# Side-chain swaps in a minibinder against RuvC

The target is crossover junction endodeoxyribonuclease RuvC.

Target sequence: MIILGIDPGLATIGYGVIEKNTGRKPALKYVSCGLIETSPTEVRPERLKKINNELSRLIKKHKPNVLVMENLYFFKNLKTAIPVSQAGGVILLTAAKNNLPVFSFTPLQVKMTVTGFGRAEKTEVQSKIKKLLGLKELPKADDAADALAVALTYIIKET

Starting minibinder sequence: NQESRILKALVIKALGLVQQDLDDIEAEPSPASEGFASELLDALEEMAEAVEEDPDLGAAQDELLRDIDRLSRAIERFQRRVRRARNQ

The predicted pose of the binder on its target:
Amino acid sequence: MIILGIDPGLATIGYGVIEKNTGRKPALKYVSCGLIETSPTEVRPERLKKINNELSRLIKKHKPNVLVMENLYFFKNLKTAIPVSQAGGVILLTAAKNNLPVFSFTPLQVKMTVTGFGRAEKTEVQSKIKKLLGLKELPKADDAADALAVALTYIIKET
Amino acid sequence: NQESRILKALVIKALGLVQQDLDDIEAEPSPASEGFASELLDALEEMAEAVEEDPDLGAAQDELLRDIDRLSRAIERFQRRVRRARNQ
Repeated sequence: MIILGIDPGLATIGYGVIEKNTGRKPALKYVSCGLIETSPTEVRPERLKKINNELSRLIKKHKPNVLVMENLYFFKNLKTAIPVSQAGGVILLTAAKNNLPVFSFTPLQVKMTVTGFGRAEKTEVQSKIKKLLGLKELPKADDAADALAVALTYIIKET
Repeated sequence: NQESRILKALVIKALGLVQQDLDDIEAEPSPASEGFASELLDALEEMAEAVEEDPDLGAAQDELLRDIDRLSRAIERFQRRVRRARNQ
């Protein structure tokens, strides 16, 4: 079973790909992570098109069974809230076009599932991700690491 | 104005998500429940700041702040219950 985790955004979207093995070791296998990036100098429709194209490429490459997103409580800045919501809509449409079921979790659900602590520091979340996936190092990009945490949340809670 | 209507909708959605997570941790308390409750309070504080800073909300400003305060108080009561149970 292959899980695609998404940390949504417009300028930067984190993704993480994890394979859950049934009856084999390792039970969880890190596959890939990275960023989808768009430039603030590009017009909004082109940025959204790029998100669709890059996400479609990832889906075709990895053939995930589910897409999992973080569902944020609130965006304080309306200039950020509208564009990120539009990017989220593109992600949902892209998943629908590829017949991918989508699940979402709040930031609290992610922290709670991965670490057991709601006030867990970023380093504690990162340490747990490394341990569960058997990694020596996490990606330097926080958004990619966060996307792996989102994917792990689905695996722990839904399987 | 349009930005204020969008802010109102976002706050209403966010309050629903916070309420759902509070219901979940109240139904199955754990040693980490106090920390989870603190995360919910942080989210509510951000909402309150955004609502307070938007005078164009008009009457909705007071309504949203009351809803935020009501939920904050519910979370604080839960934290106190968790603390008492742990100390007994």

Every structure and every effect on binding described here comes from computation rather than experiment.

## Step 1

How would Met47→Ile in the binder change its interaction with RuvC?

Prediction: It would strengthen it. The starting design cannot be placed reliably on the target, whereas Ile47, in helix 2, rests against RuvC's Phe74. A stiffer, branched side chain may fit that ring better than flexible methionine. This variant becomes the baseline, the best design so far, on which further swaps are made.

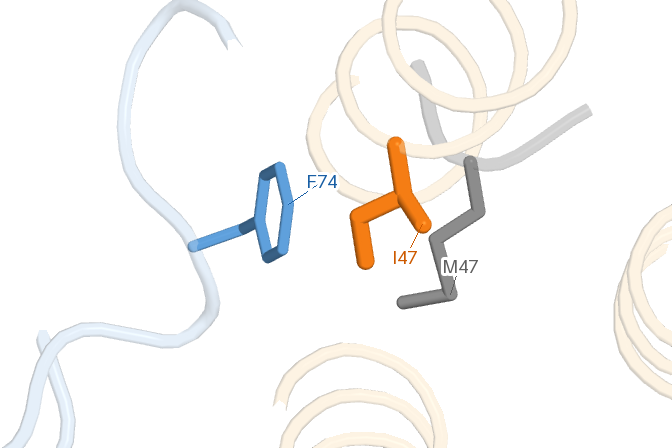
Met47→Ile beside RuvC's Phe74, with the old side chain gray, the new one orange and the target blue. Throughout, dashed lines are the polar contacts of just the one model drawn; the text counts only contacts that most of the models share.

## Step 2

Is the variant with Phe36→Glu and Ala43→Leu predicted to be the better binder?

Prediction: No, far worse. In the baseline's helix 2, Phe36 lies against RuvC's Leu108, Met112, Phe117 and Gly118, and Ala43 meets its Tyr73. The variant has no dependable binding mode. A charge on this greasy patch, crowding at position 43, or both could be responsible.

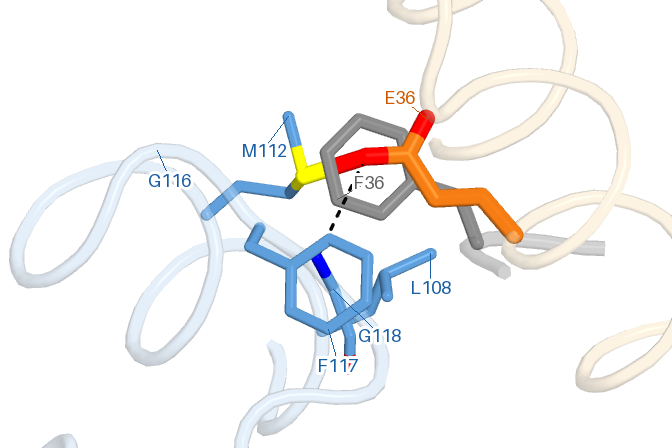
Phe36→Glu with RuvC's Leu108, Met112 and Phe117.

## Step 3

Are Lys13→Tyr and Asp42→Tyr together expected to keep, gain or lose binding?

Prediction: They are likely to lose a great deal. Lys13, in helix 1, only grazes RuvC's Asn71, while Asp42, in helix 2, forms a salt bridge with its Arg119. With two tyrosines the binder's placement becomes uncertain, perhaps through the lost charge pair or the added bulk.

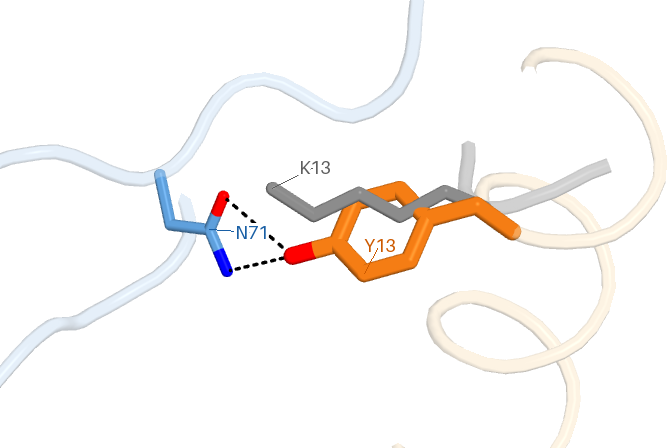
Lys13→Tyr with RuvC's Asn71.

## Step 4

Which is modelled to bind more tightly, the baseline or the variant with Asp21→Leu and Ala50→Thr?

Prediction: The baseline, by far. Asp21, in helix 1, hydrogen-bonds to RuvC's Tyr73 and Thr106, and Ala50, in helix 2, sits against its Phe74 and Leu78. Leucine cannot make those hydrogen bonds, which may explain why no convincing complex emerges, although threonine could also disturb its nonpolar neighbours.

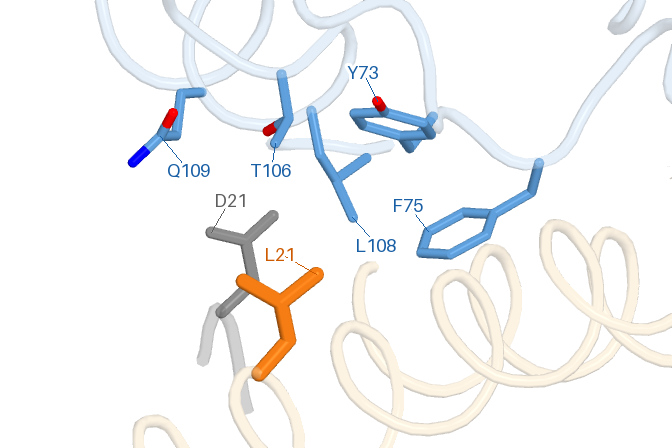
Asp21→Leu with RuvC's Tyr73, Thr106 and Leu108.

## Step 5

Do Asp21→Trp and Glu39→Trp make the association less stable?

Prediction: Yes, much less stable. These swaps remove both Asp21's hydrogen-bonding group and the helix 2 charge that pairs with RuvC's Lys111. The variant has no trustworthy placement, and lost polar contacts cannot be separated from the bulk of two tryptophans.

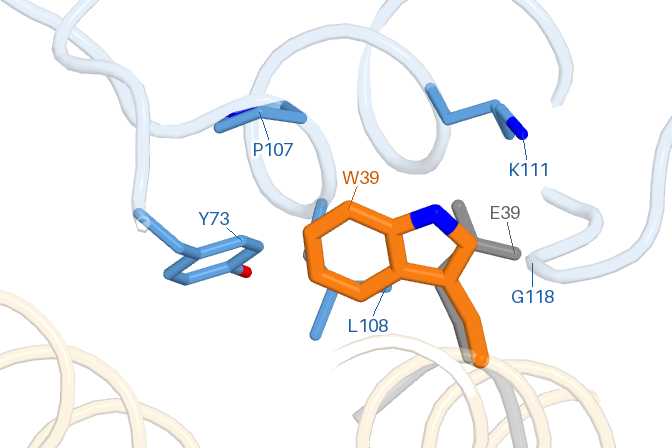
Glu39→Trp, overlaid on the baseline's pose, with RuvC's Pro107, Leu108 and Lys111.

## Step 6

How would Phe36→Trp and Ser38→Asp change the interaction?

Prediction: They would strengthen it. Trp36 covers the same RuvC residues as phenylalanine: Leu108, Met112, Phe117 and Gly118. Nearby in helix 2, Ser38 hardly reaches the target's Arg119, but Asp38 settles against it in a salt bridge. The broader ring, the charge pair or both may help, and both swaps enter the baseline.

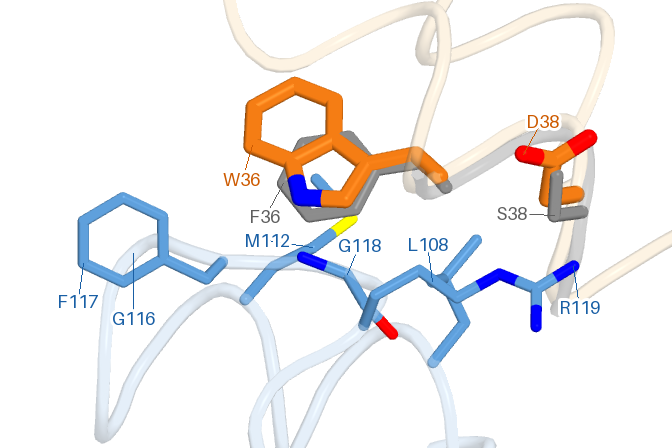
Phe36→Trp and Ser38→Asp with RuvC's Leu108, Met112, Phe117 and Arg119.

## Step 7

Is the variant with Ile12→Pro and Gly35→Asp predicted to bind better?

Prediction: No, far worse. Position 12 makes no lasting target contact either way, and Asp35, like the glycine, only brushes RuvC's Arg119. Elsewhere, binder Leu10, Ala14 and Asp38 lose their packing against target Ala81, Tyr73 and Arg119, respectively. Proline may distort helix 1, though Asp35 could share the blame.

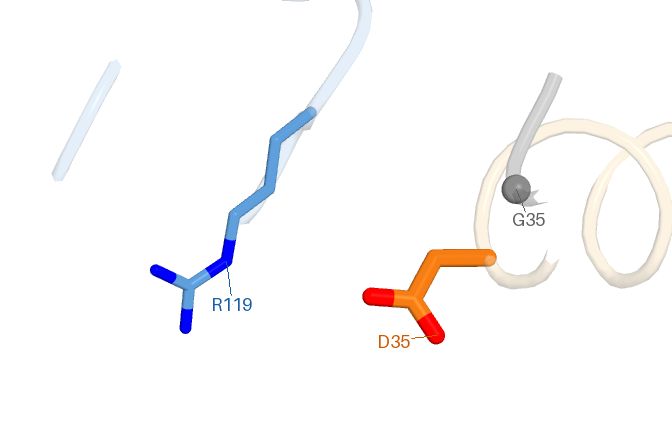
Gly35→Asp with RuvC's Arg119.

## Step 8

Should we expect Ala14→Thr and Val18→Phe to keep, gain or lose binding?

Prediction: A large loss is likely. Both original helix 1 residues lean on RuvC's Tyr73, and Ala14 also meets its Phe74. The variant cannot be positioned with confidence, suggesting little room for larger side chains beside these rings.

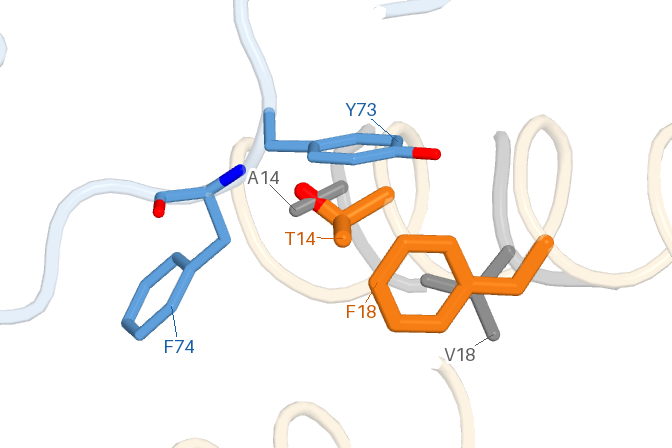
Ala14→Thr and Val18→Phe with RuvC's Tyr73 and Phe74.

## Step 9

Between the Val18→His variant and the baseline, which is computed to bind more tightly?

Prediction: The baseline, by a wide margin. This swap alone leaves the binding mode unresolved. Compact, nonpolar valine probably suits RuvC's Tyr73 better than a larger, polar ring does.

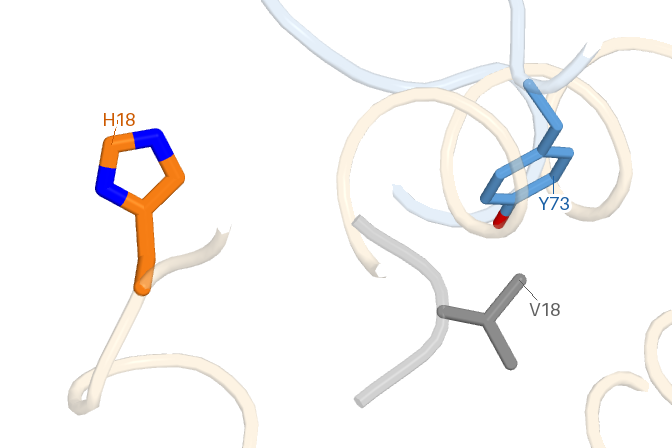
Val18→His, overlaid on the baseline's pose, with RuvC's Tyr73.

## Step 10

Do Trp36→Phe and Glu49→Val destabilize the association?

Prediction: Yes, it becomes less stable. Phe36 retains tryptophan's partners and adds RuvC's Gly116, while neither residue at binder position 49 steadily touches the target. The contacts do not explain the decline. Tryptophan's greater surface may matter, but so may an indirect effect of Val49.

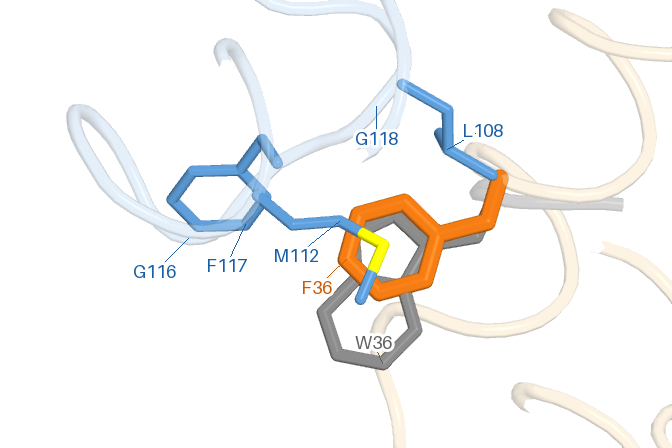
Trp36→Phe with RuvC's Leu108, Met112, Gly116 and Phe117.

## Step 11

What would Trp36→Tyr and Ala50→Tyr do to the interaction?

Prediction: They would weaken it greatly. No reliable arrangement of the complex remains. Tyr36 brings a hydroxyl to the patch around RuvC's Met112, and Tyr50 may be too large for alanine's place against the target's Phe74 and Leu78. Either could cause the loss.

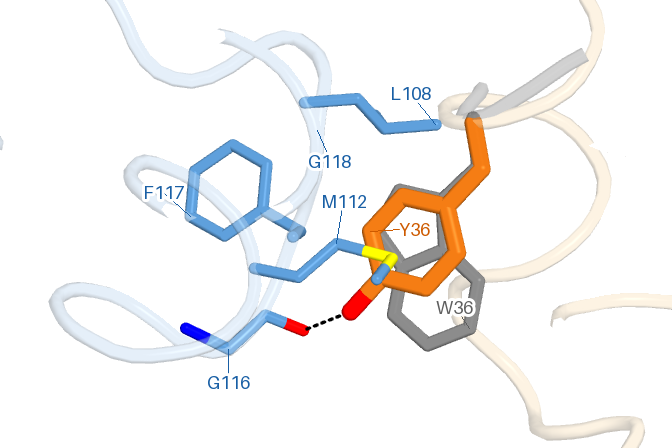
Trp36→Tyr with RuvC's Leu108, Met112 and Phe117.

## Step 12

Is the variant with Ala14→Gly and Ile25→Leu predicted to be the better binder?

Prediction: Yes, better. Gly14 gives up alanine's packing against RuvC's Tyr73 and Phe74, only skimming the former. Leu25, also in helix 1, meets the target's Met112 as isoleucine does, and binder Glu39 loses touch with target Gly118. These contacts offer no clear reason for the gain. Both swaps join the baseline.

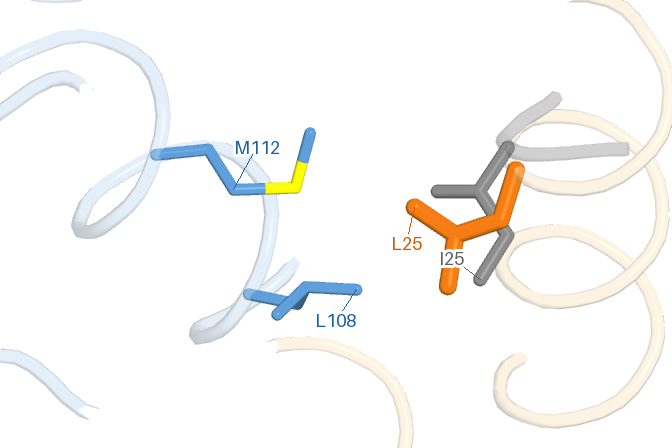
Ile25→Leu with RuvC's Leu108 and Met112.

## Step 13

Is the variant with Gly14→Ser and Trp36→Phe expected to keep, gain or lose binding?

Prediction: It is likely to lose heavily. Ser14 gains a hydrogen bond to the backbone of RuvC's Tyr73 and touches its Phe74, but Phe36 lacks the ring NH that lets Trp36 bond to the target's Phe117 backbone in this baseline.

Binder Glu3 and Leu7 also leave target Ile82, and binder Leu10 leaves target Ala81. Leu7 now meets RuvC's Phe74, and binder Glu49 pairs with RuvC's Lys76. The binder seems to shift, with the new contacts failing to repay those lost.

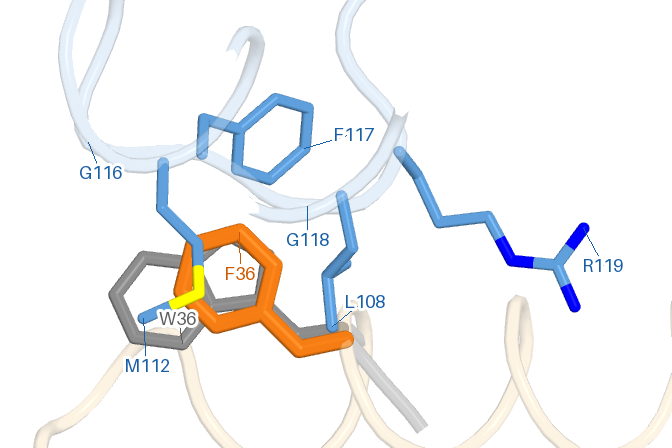
Trp36→Phe with RuvC's Met112, Phe117 and Gly118.

## Step 14

Which is modelled to hold RuvC more tightly, the baseline or the variant with Val11→Ile and Glu39→Tyr?

Prediction: The variant. In helix 1, Ile11 rests on RuvC's Leu78, which valine scarcely reaches. Tyr39 gives up glutamate's salt bridge to target Lys111 and its contact with target Arg119, lying instead along RuvC's Pro107, Leu108 and Lys111. Better nonpolar packing at either site may outweigh the lost charge pair. Both swaps are carried forward.

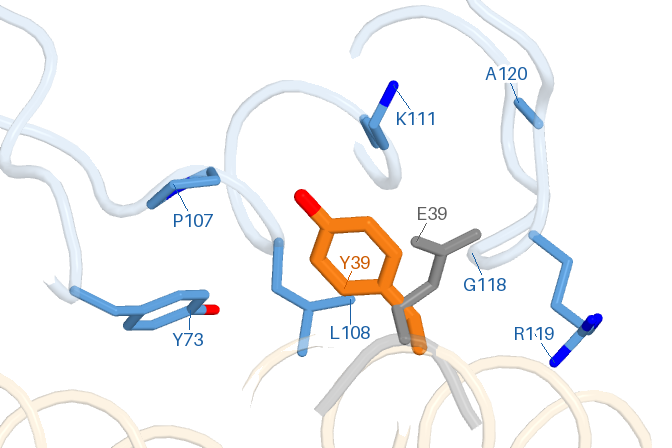
Glu39→Tyr with RuvC's Pro107, Leu108, Lys111 and Arg119.

## Step 15

Does Leu10→His make the association less stable?

Prediction: Yes, much less stable. Leu10, in helix 1, spans Ala81, Ile82 and Ser85 on a RuvC helix, whereas histidine keeps only Ala81. Binder Glu3 and Leu25 also lose target Ile82 and Met112, although binder Leu7 and Tyr39 pick up target Leu78 and Tyr73. The polar ring probably sits poorly on this largely nonpolar surface.

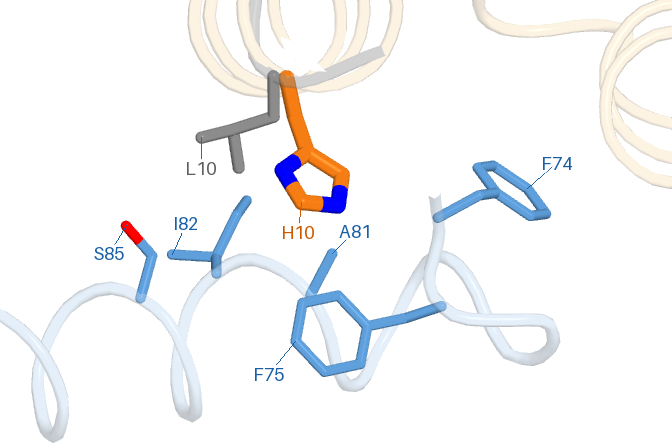
Leu10→His with RuvC's Ala81, Ile82 and Ser85.

## Step 16

How would Ala32→Ser change the interaction?

Prediction: It likely wouldn't change it. Ala32, in helix 2, has no persistent target contact, and serine only grazes RuvC's loop at Gly116, Phe117 and Gly118, apparently too lightly to matter. The baseline keeps alanine.

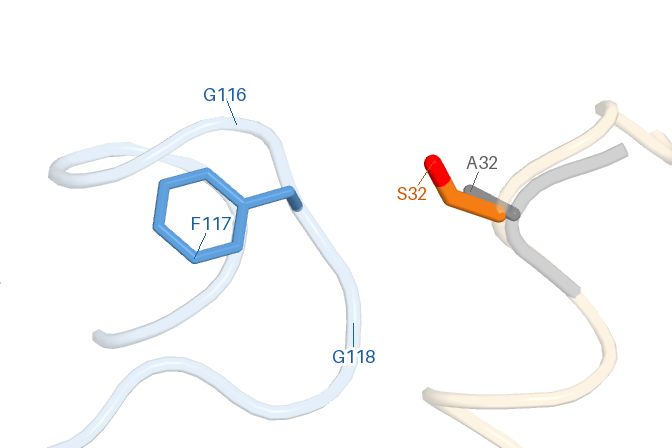
Ala32→Ser with RuvC's Gly116, Phe117 and Gly118.

## What does RuvC want from a binder?

The best design comes from step 14 and is predicted to bind far better than the start, with a confidently modelled interface. It carries Val11→Ile, Ala14→Gly, Ile25→Leu, Phe36→Trp, Ser38→Asp, Glu39→Tyr and Met47→Ile. Only the last is tested alone; the others arrive in pairs.

Final sequence: NQESRILKALIIKGLGLVQQDLDDLEAEPSPASEGWADYLLDALEEIAEAVEEDPDLGAAQDELLRDIDRLSRAIERFQRRVRRARNQ

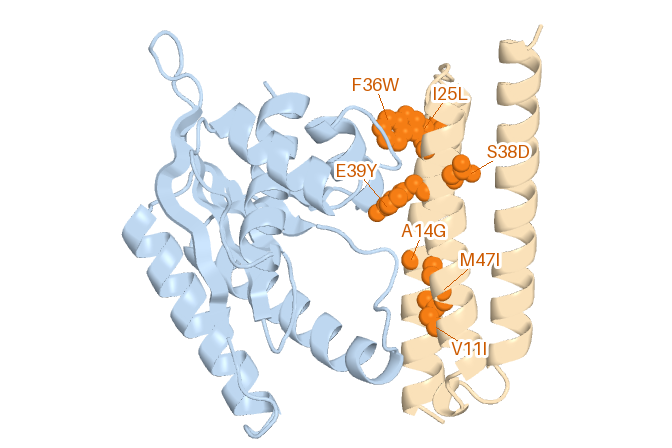
The final complex, with RuvC pale blue, the binder pale orange and side chains that differ from the start as orange spheres.

The predictions favor aliphatic side chains at binder positions 10, 11 and 47, facing RuvC's Phe74 and its helix from Leu78 to Ser85. On the patch around the target's Leu108 and Met112, they favor binder Leu25 and the aromatics Trp36 and Tyr39. They also favor acids with specific partners: binder Asp21 for target Tyr73 and Thr106, and binder Asp38 and Asp42 for target Arg119.

Compact residues appear preferable at binder positions 14, 18, 43 and 50, near RuvC's Tyr73, Phe74 and Leu78. The clearest thing to avoid is histidine at 10 or 18. Paired swaps also argue, less directly, against bulk at those compact sites, a negative charge at 36 and proline within helix 1.